Our target is an Spx/MgsR family RNA polymerase-binding regulatory protein from Aestuariivirga sp. The site we are looking at is made of loops and parts of helices, and it is rich in lysine and arginine.

Here is the target sequence: MTIKLYGLSKCSTCQKATGWLDEHEIKHSFSDVKDNPVTKEQVATWSKSLGGWEKMINKAGYTWRGLPPEKTANLTEAKAVALAVANPSLIRRPLIEHKDGSVTVGFSKKIQDLLA

We start from this 94-residue minibinder: SLKDFLKYDLKEYMQIIKKEMKKLPPKQQKYIKDLIKEFKKQLKNVTTLKELYDDFDEFIYEINELGDDDDEYFKDFIDEIFDIFMEMIERFLQ

Predicted starting complex, target first:
């Protein structure tokens, strides 16, 4: 079972992660979420594994800031999942599905130590 | 022109970020300096407005990852540098 990364091909953190994994000869796959649309089931599973939608969604960019207040107010898990499926750039990246089924986001030293 | 914006306005923008980040802990400042360096490198290849927005979106995203979700000081910093960038773009486009 291989490690699966999800993100955007142009994302420098994603490139650092895949490059690091290549350098350490760790088998993995990478999926660009704009080229390979994510499913509601995938995103719901990721959100649950992370401990909720707030740990999965990055609010810094234009996509989040451009949403009507009604779409971002009082989000439930179901609404947040739907929002991320429609706007995959909201998902923190790289999103990593580990061999044990756990999920992390980003490529911190802690995550690198986990994979080493 | 887009070339002039990239050469002059973004240089000014980088100085604004460096000034504003002085309020942040030194560890965060170090990481932001590294991200500024990467952003400048990516900007050398920008030829379209879409490419500029994409590179900025990635830049702001990576800076946001440096702060904790409950760090209001850091969130204020992110909002400020985002708003300044958008204001500069709006002036360029009018």
């Amino acid at each position: 079972m291989t490690i699966k990364l999800y993100g955007l091909s142009k994302c420098s953190t994603c490139q650092k992660a895949t490059g690091w994994l290549d350098e350490h000869e760790i088998k993995h796959s990478f999926s660009d979420v704009k080229d390979n649309p994510v499913t509601k089931e995938q995103v719901a599973t990721w959100s649950k594994s992370l401990g909720g939608w707030e740990k999965m969604i990055n609010k810094a960019g234009y996509t989040w800031r451009g949403l009507p207040p009604e779409k971002t107010a009082n989000l439930t898990e179901a609404k947040a999942v739907a929002l991320a499926v429609a706007n995959p750039s909201l998902i923190r990246r790289p999103l990593i599905e580990h061999k044990d089924g756990s999920v992390t986001v980003g490529f911190s030293k802690k995550i690198q130590d986990l994979l080493a | 022109s887009l070339k002039d914006f990239l050469k002059y306005d973004l240089k000014e923008y980088m100085q604004i970020i460096k000034k504003e980040m002085k309020k942040l802990p030194p560890k965060q400042q170090k990481y932001i300096k590294d991200l500024i360096k990467e952003f400048k490198k990516q900007l050398k290849n920008v030829t379209t407005l879409k490419e500029l927005y994409d590179d900025f979106d990635e830049f702001i995203y990576e800076i946001n990852e440096l702060g904790d979700d409950d760090d209001e000081y850091f969130k204020d910093f992110i909002d400020e540098i985002f708003d300044i960038f958008m204001e500069m773009i709006e002036r360029f486009l009018q």

The binder's third helix runs across the site, from target Cys11, Ser12 and Thr13 to target Asn58, Arg92 and Arg93, while its fourth helix meets target Tyr62 and Arg65. Every structure and binding outcome here is computed, not measured. Each candidate makes one substitution in the parent sequence, meaning the best design so far.

We begin with Glu58 to Leu, in the binder's third helix. The glutamate rests against target Cys11 and forms a salt bridge with target Arg93. Upon this substitution, the complex is predicted to form about as readily. The candidate has no reliable modelled pose, so we cannot tell whether leucine makes up for the salt bridge. The parent sequence stays.

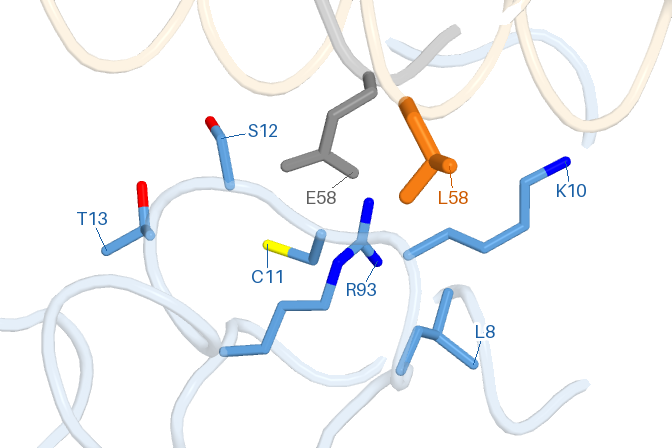
Binder Glu58 to Leu, with the old side chain gray, the new one orange, and target residues, including Cys11 and Arg93, blue. Dashes in these pictures mark polar contacts in a single prediction; the description keeps to bonds found in a majority of the models.

Next is Glu62 to Leu, a turn along the same helix, where the glutamate hydrogen-bonds to target Ser12 and Thr13. This mutant is expected to bind less avidly than the parent sequence. Its placement is uncertain, but leucine's side chain cannot accept hydrogen bonds from those hydroxyls, which probably explains the loss.

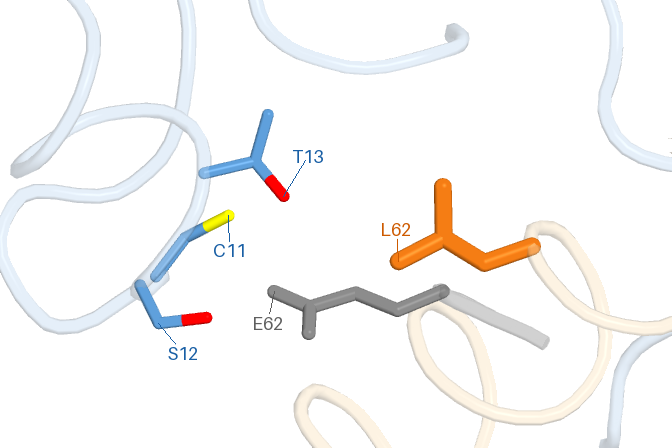
Binder Glu62 to Leu, beside target Cys11, Ser12 and Thr13.

Now take Glu65 to Gln. This third-helix glutamate hydrogen-bonds to target Asn58 and pairs with the charge of target Arg92. The substitution leaves us with a weaker predicted binder. No dependable pose emerges, but since glutamine keeps the size and polarity, the missing negative charge is the likely cause.

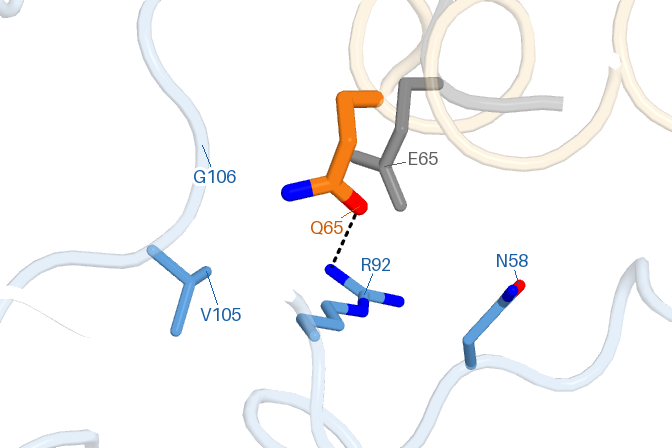
Binder Glu65 to Gln, near target Asn58 and Arg92.

Lys75 to Gln takes us to the binder's fourth helix, where the lysine has no lasting contact with the target. It makes predicted binding little different. That seems reasonable for a position outside the interface, although the candidate's pose is unresolved. We keep the lysine.

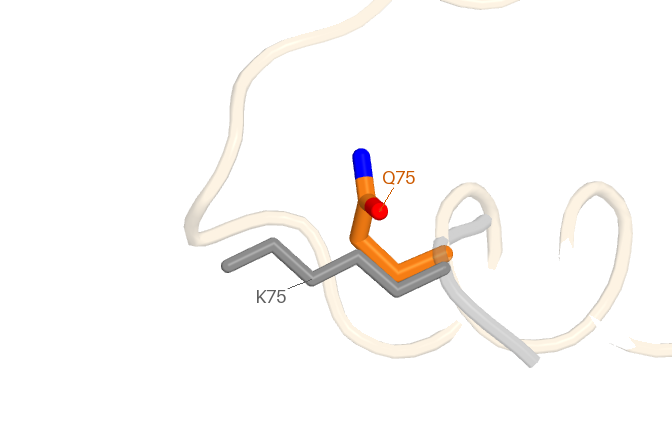
Binder Lys75 to Gln, with no target residue close enough to draw.

In the same helix we have Phe82 to Asp. The phenylalanine ring lies against target Tyr62 and Arg65. In this mutant, predicted binding is diminished. We cannot place the aspartate with confidence, but a negative charge near the arginine seems a poor exchange for a broad aromatic surface.

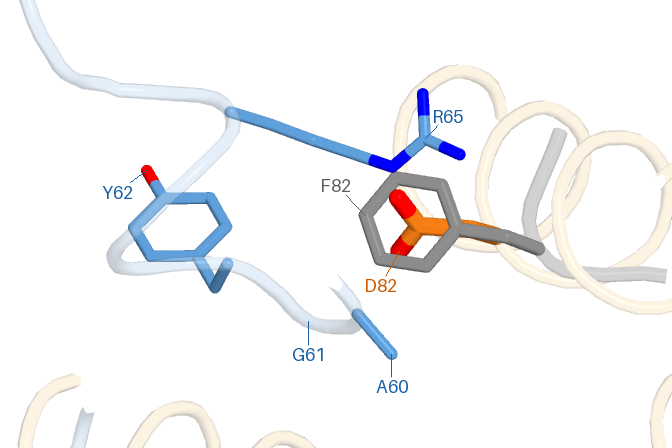
Binder Phe82 to Asp, facing target Tyr62 and Arg65.

Let's talk about Glu62 to Lys, back at the binder glutamate that hydrogen-bonds to target Ser12 and Thr13. It is predicted to hurt binding, and the new contacts are unclear. With leucine and lysine both falling short, I infer that this spot favors a hydrogen-bond acceptor, probably a negatively charged one.

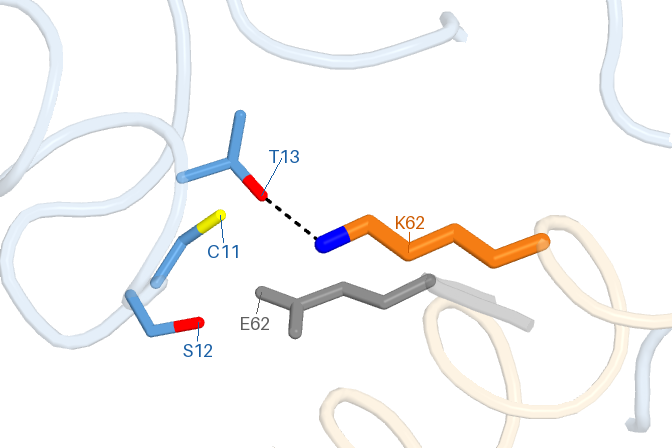
Binder Glu62 to Lys, beside target Cys11, Ser12 and Thr13.

Glu38 to His sits in the binder's second helix, where the glutamate makes no consistent target contact. Upon this change, the complex is predicted to form more readily. The histidine hydrogen-bonds to the backbone of target Lys10 and leans on target Ser12. Elsewhere, binder Asp57 gains hydrogen bonds to the backbone and side chain of target Thr63, and binder Glu62 settles against target Ser12. The histidine plausibly extends the interface and helps seat the third helix. We carry His38 forward in the new parent sequence.

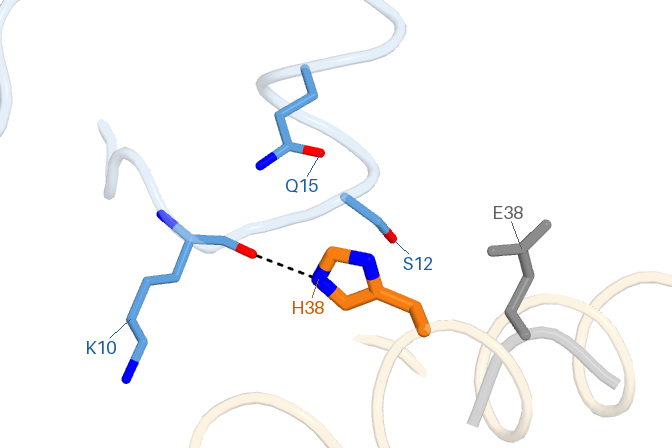
Binder Glu38 to His, near target Lys10, Ser12 and Gln15.

With Glu58 to Met, we again replace the binder glutamate that touches target Cys11 and pairs with target Arg93. The mutant is expected to bind much as the parent sequence does. Methionine lies along target Lys10 and Cys11, but the salt bridge goes, and binder Ile60 loses contact with target Ala60. Gains and losses may roughly cancel, and Glu58 stays.

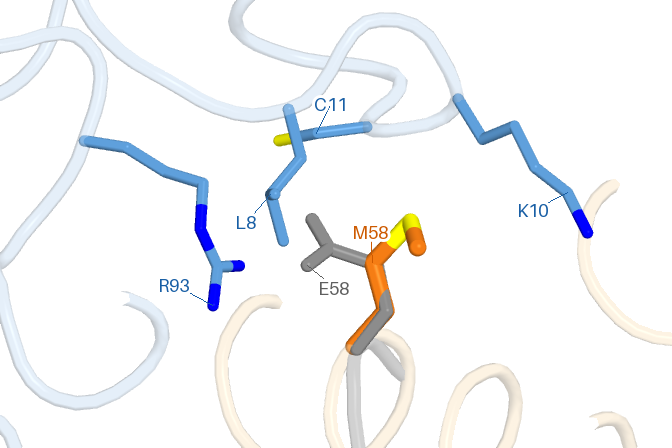
Binder Glu58 to Met, among target Leu8, Lys10, Cys11 and Arg93.

Consider Glu65 to Phe. In the current parent sequence, this glutamate forms a salt bridge with target Arg92. The substitution leaves a far weaker predicted binder, with no settled pose. Like glutamine, phenylalanine gives up the charge, and its bulky nonpolar ring may be a further burden among polar neighbors.

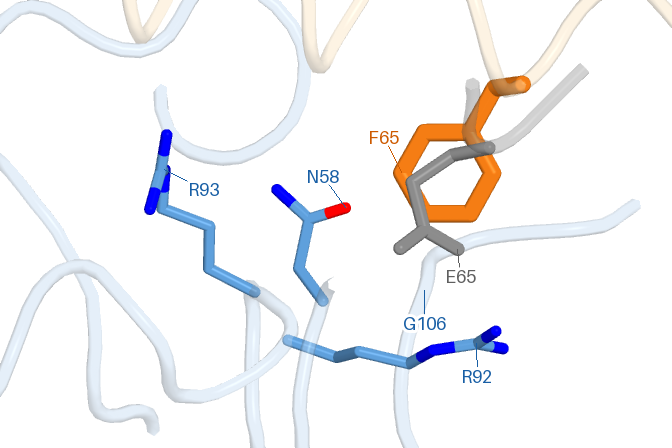
Binder Glu65 to Phe, near target Asn58, Arg92 and Arg93.

Asp54 to Gly changes a residue in the binder's third helix that only grazes target Lys34. It makes computed binding far weaker, and the pose is uncertain. So faint a contact does not explain so large a loss. Glycine may destabilize the helix, or the aspartate may offer longer-range attraction to this basic site.

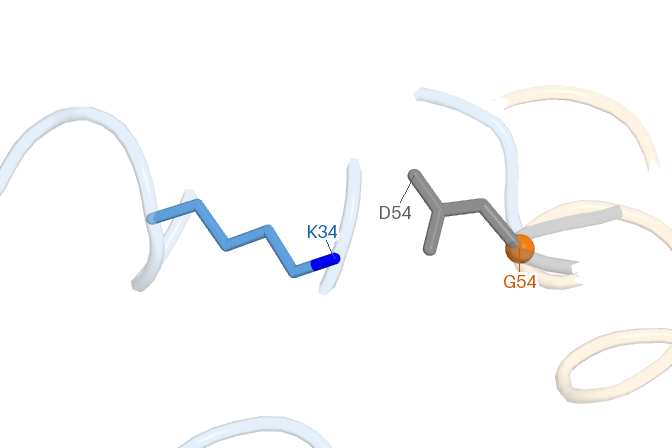
Binder Asp54 to Gly, with target Lys34.

Now comes Phe82 to Ile, replacing the binder ring that rests on target Tyr62 and Arg65. For this mutant, modelled binding is diminished. Its contacts cannot be assigned, but hydrophobic character alone appears insufficient here. A branched aliphatic side chain probably cannot cover those residues as a flat ring does.

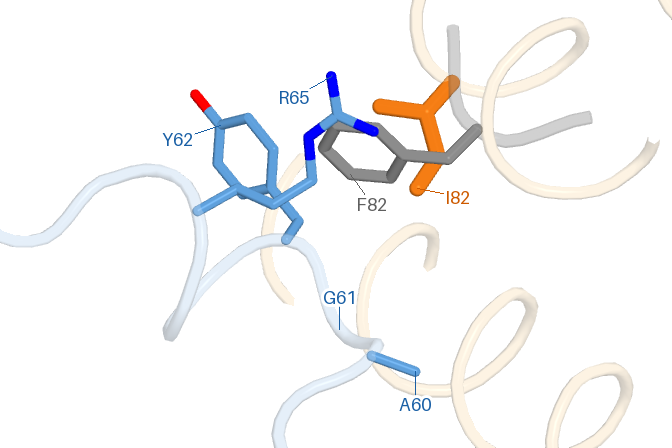
Binder Phe82 to Ile, facing target Tyr62 and Arg65.

Let's turn to Asp57 to Trp. This aspartate, in the binder's third helix, sits against target Tyr62 and hydrogen-bonds to the target backbone at Tyr62 and Thr63, as well as to the Thr63 side chain. The substitution is predicted to hurt binding severely, and no trustworthy pose results. Tryptophan cannot reproduce the carboxylate's hydrogen bonds, and it may also be too large.

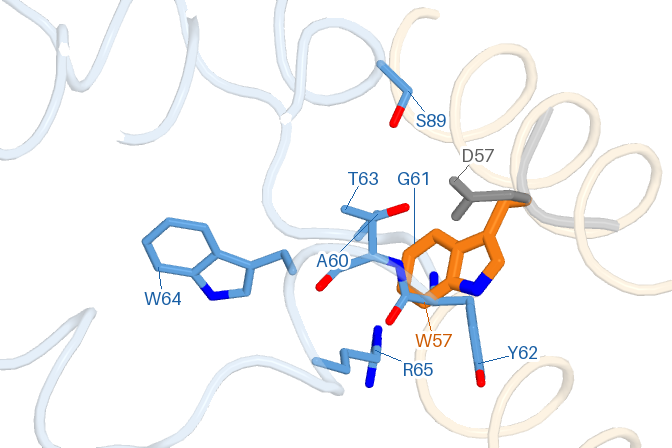
Binder Asp57 to Trp, laid onto the parent's pose near target Tyr62, Thr63 and Ser89.

Asp57 to Leu puts a side chain of more similar size where that aspartate engages target Tyr62 and Thr63. Upon this substitution, the complex is predicted to form far less readily. The geometry is again undetermined, but bulk alone now looks an unlikely explanation. What both substitutions remove is the carboxylate and its hydrogen-bond network.

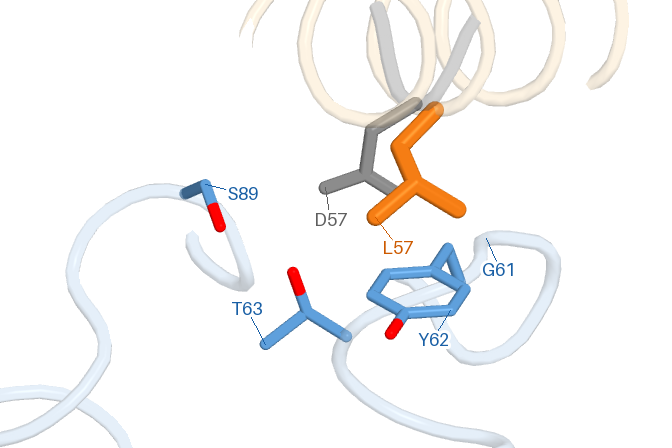
Binder Asp57 to Leu, laid onto the parent's pose near target Gly61, Tyr62, Thr63 and Ser89.

Farther along that helix is Asn64 to Tyr, where the asparagine touches target Ala60. This mutant is expected to bind less avidly than the parent sequence. We have no firm picture of its contacts, though a large ring may be hard to fit so close to the target loop.

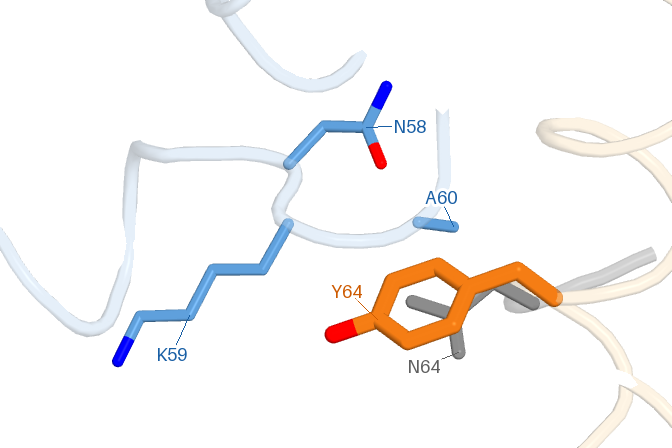
Binder Asn64 to Tyr, beside target Asn58, Lys59 and Ala60.

Next we have Tyr61 to Val, also in the third helix. The tyrosine lies against target Asn58 and Arg93. The substitution leaves us with a stronger predicted binder. Valine keeps the contact with target Asn58 and loses the one with Arg93, so the contacts alone do not explain the gain. Perhaps a compact side chain lets the helix sit more comfortably. Val61 joins His38 in the parent sequence.

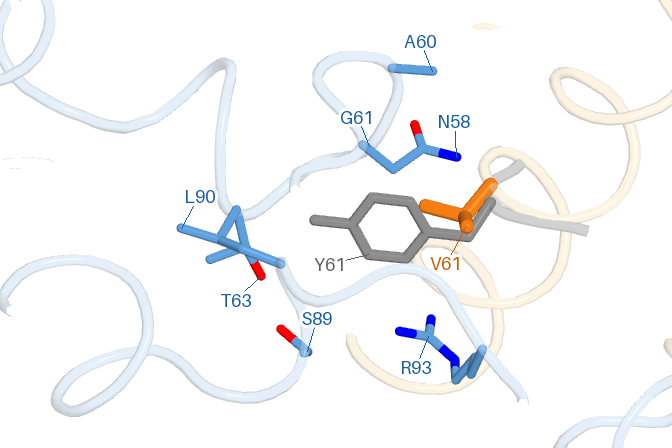
Binder Tyr61 to Val, among target residues including Asn58 and Arg93.

Phe82 to Gln puts a neutral, polar side chain where the binder's ring meets target Tyr62 and Arg65. It makes predicted binding far weaker, and the candidate cannot be reliably positioned. Charged, aliphatic and polar replacements have now all lost ground, which suggests that the aromatic ring itself matters.

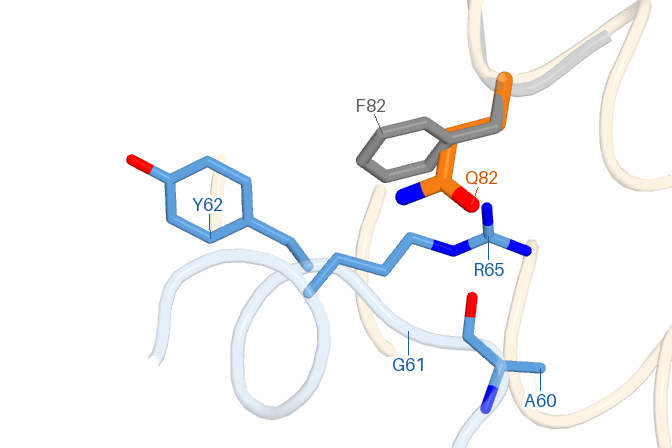
Binder Phe82 to Gln, laid onto the parent's pose near target Tyr62 and Arg65.

In the binder's second helix, Leu35 to Val shortens a side chain that just brushes target Ser12. In this mutant, computed binding is diminished. Valine still brushes that serine, while binder Glu65 gains packing against target Arg92 and binder Asp69 gains a salt bridge to it. These contacts do not account for the decline. The cost may lie within the binder, since valine generally suits helices less well than leucine.

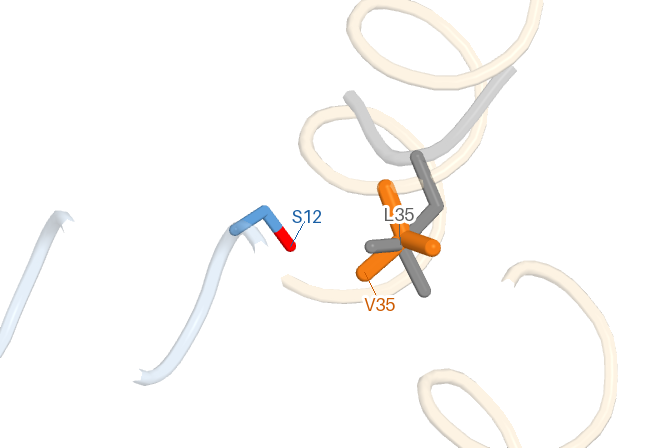
Binder Leu35 to Val, with target Ser12.

Let's talk about Asn64 to Ser, at the binder asparagine that rests on target Ala60. It is predicted to help binding. Serine trades that contact for a hydrogen bond to target Asn58. Taken with the tyrosine result, this suggests that a small polar side chain fits well against the loop. Ser64 enters the parent sequence alongside His38 and Val61.

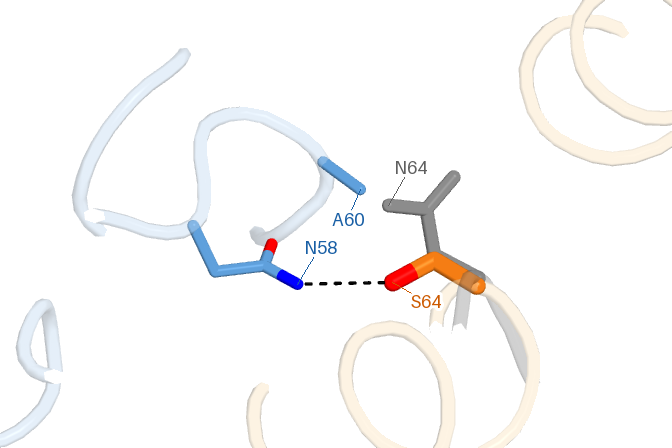
Binder Asn64 to Ser, beside target Asn58 and Ala60.

Now take Glu58 to Ile. The binder glutamate still touches target Cys11 and forms its salt bridge with target Arg93. Upon this substitution, the complex is predicted to form far more readily. Isoleucine nestles against target Leu8, Lys10 and Cys11. Binder Asp54 gains a salt bridge with target Lys34, while binder Asp57 loses its hydrogen bond to the backbone of target Thr63.

Leucine and methionine made little difference here, so hydrophobicity is unlikely to be the whole story. Isoleucine branches close to the backbone, and that shape may suit this loop. However, it also arrives in a parent sequence carrying Val61 and Ser64, so we cannot separate shape from context. We keep Ile58.

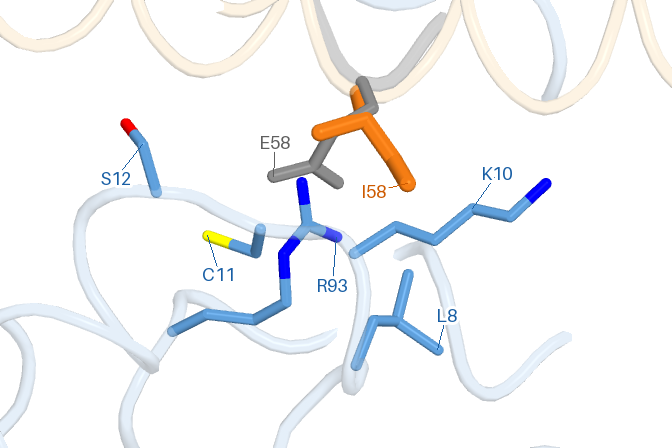
Binder Glu58 to Ile, among target Leu8, Lys10, Cys11, Ser12 and Arg93.

The best design overall combines Glu38 to His, Glu58 to Ile, Tyr61 to Val and Asn64 to Ser. It is predicted to bind far better than the starting design, and its interface is modelled with confidence.

Here is its sequence: SLKDFLKYDLKEYMQIIKKEMKKLPPKQQKYIKDLIKHFKKQLKNVTTLKELYDDFDIFIVEISELGDDDDEYFKDFIDEIFDIFMEMIERFLQ

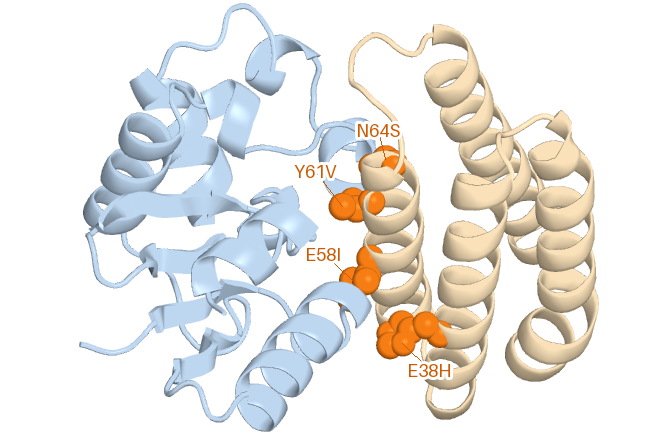
The whole final complex, with the target pale blue, the binder pale orange and the substituted side chains as orange spheres.

So what does this target want? The predictions favor a third helix with carboxylates in particular places. Binder Asp57 hydrogen-bonds to target Tyr62, Thr63 and Ser89, and binder Glu62 to target Ser12 and Thr13. Binder Glu65 pairs with target Arg92, and binder Asp54 with target Lys34.

Between those acids, they favor compact, uncharged side chains: isoleucine at binder position 58 against target Leu8, Lys10 and Cys11, with valine at 61 and serine at 64 beside target Asn58. On the flanking helices, they favor histidine at 38, reaching the backbone of target Lys10, and phenylalanine at 82, covering target Tyr62 and Arg65.

They argue against removing those carboxylates, giving up the ring at binder position 82, putting a bulky ring at 64, or shortening Leu35 to valine. Basic as this site is, the predictions do not reward every salt bridge, and at binder position 58 they prefer a well-fitted nonpolar side chain.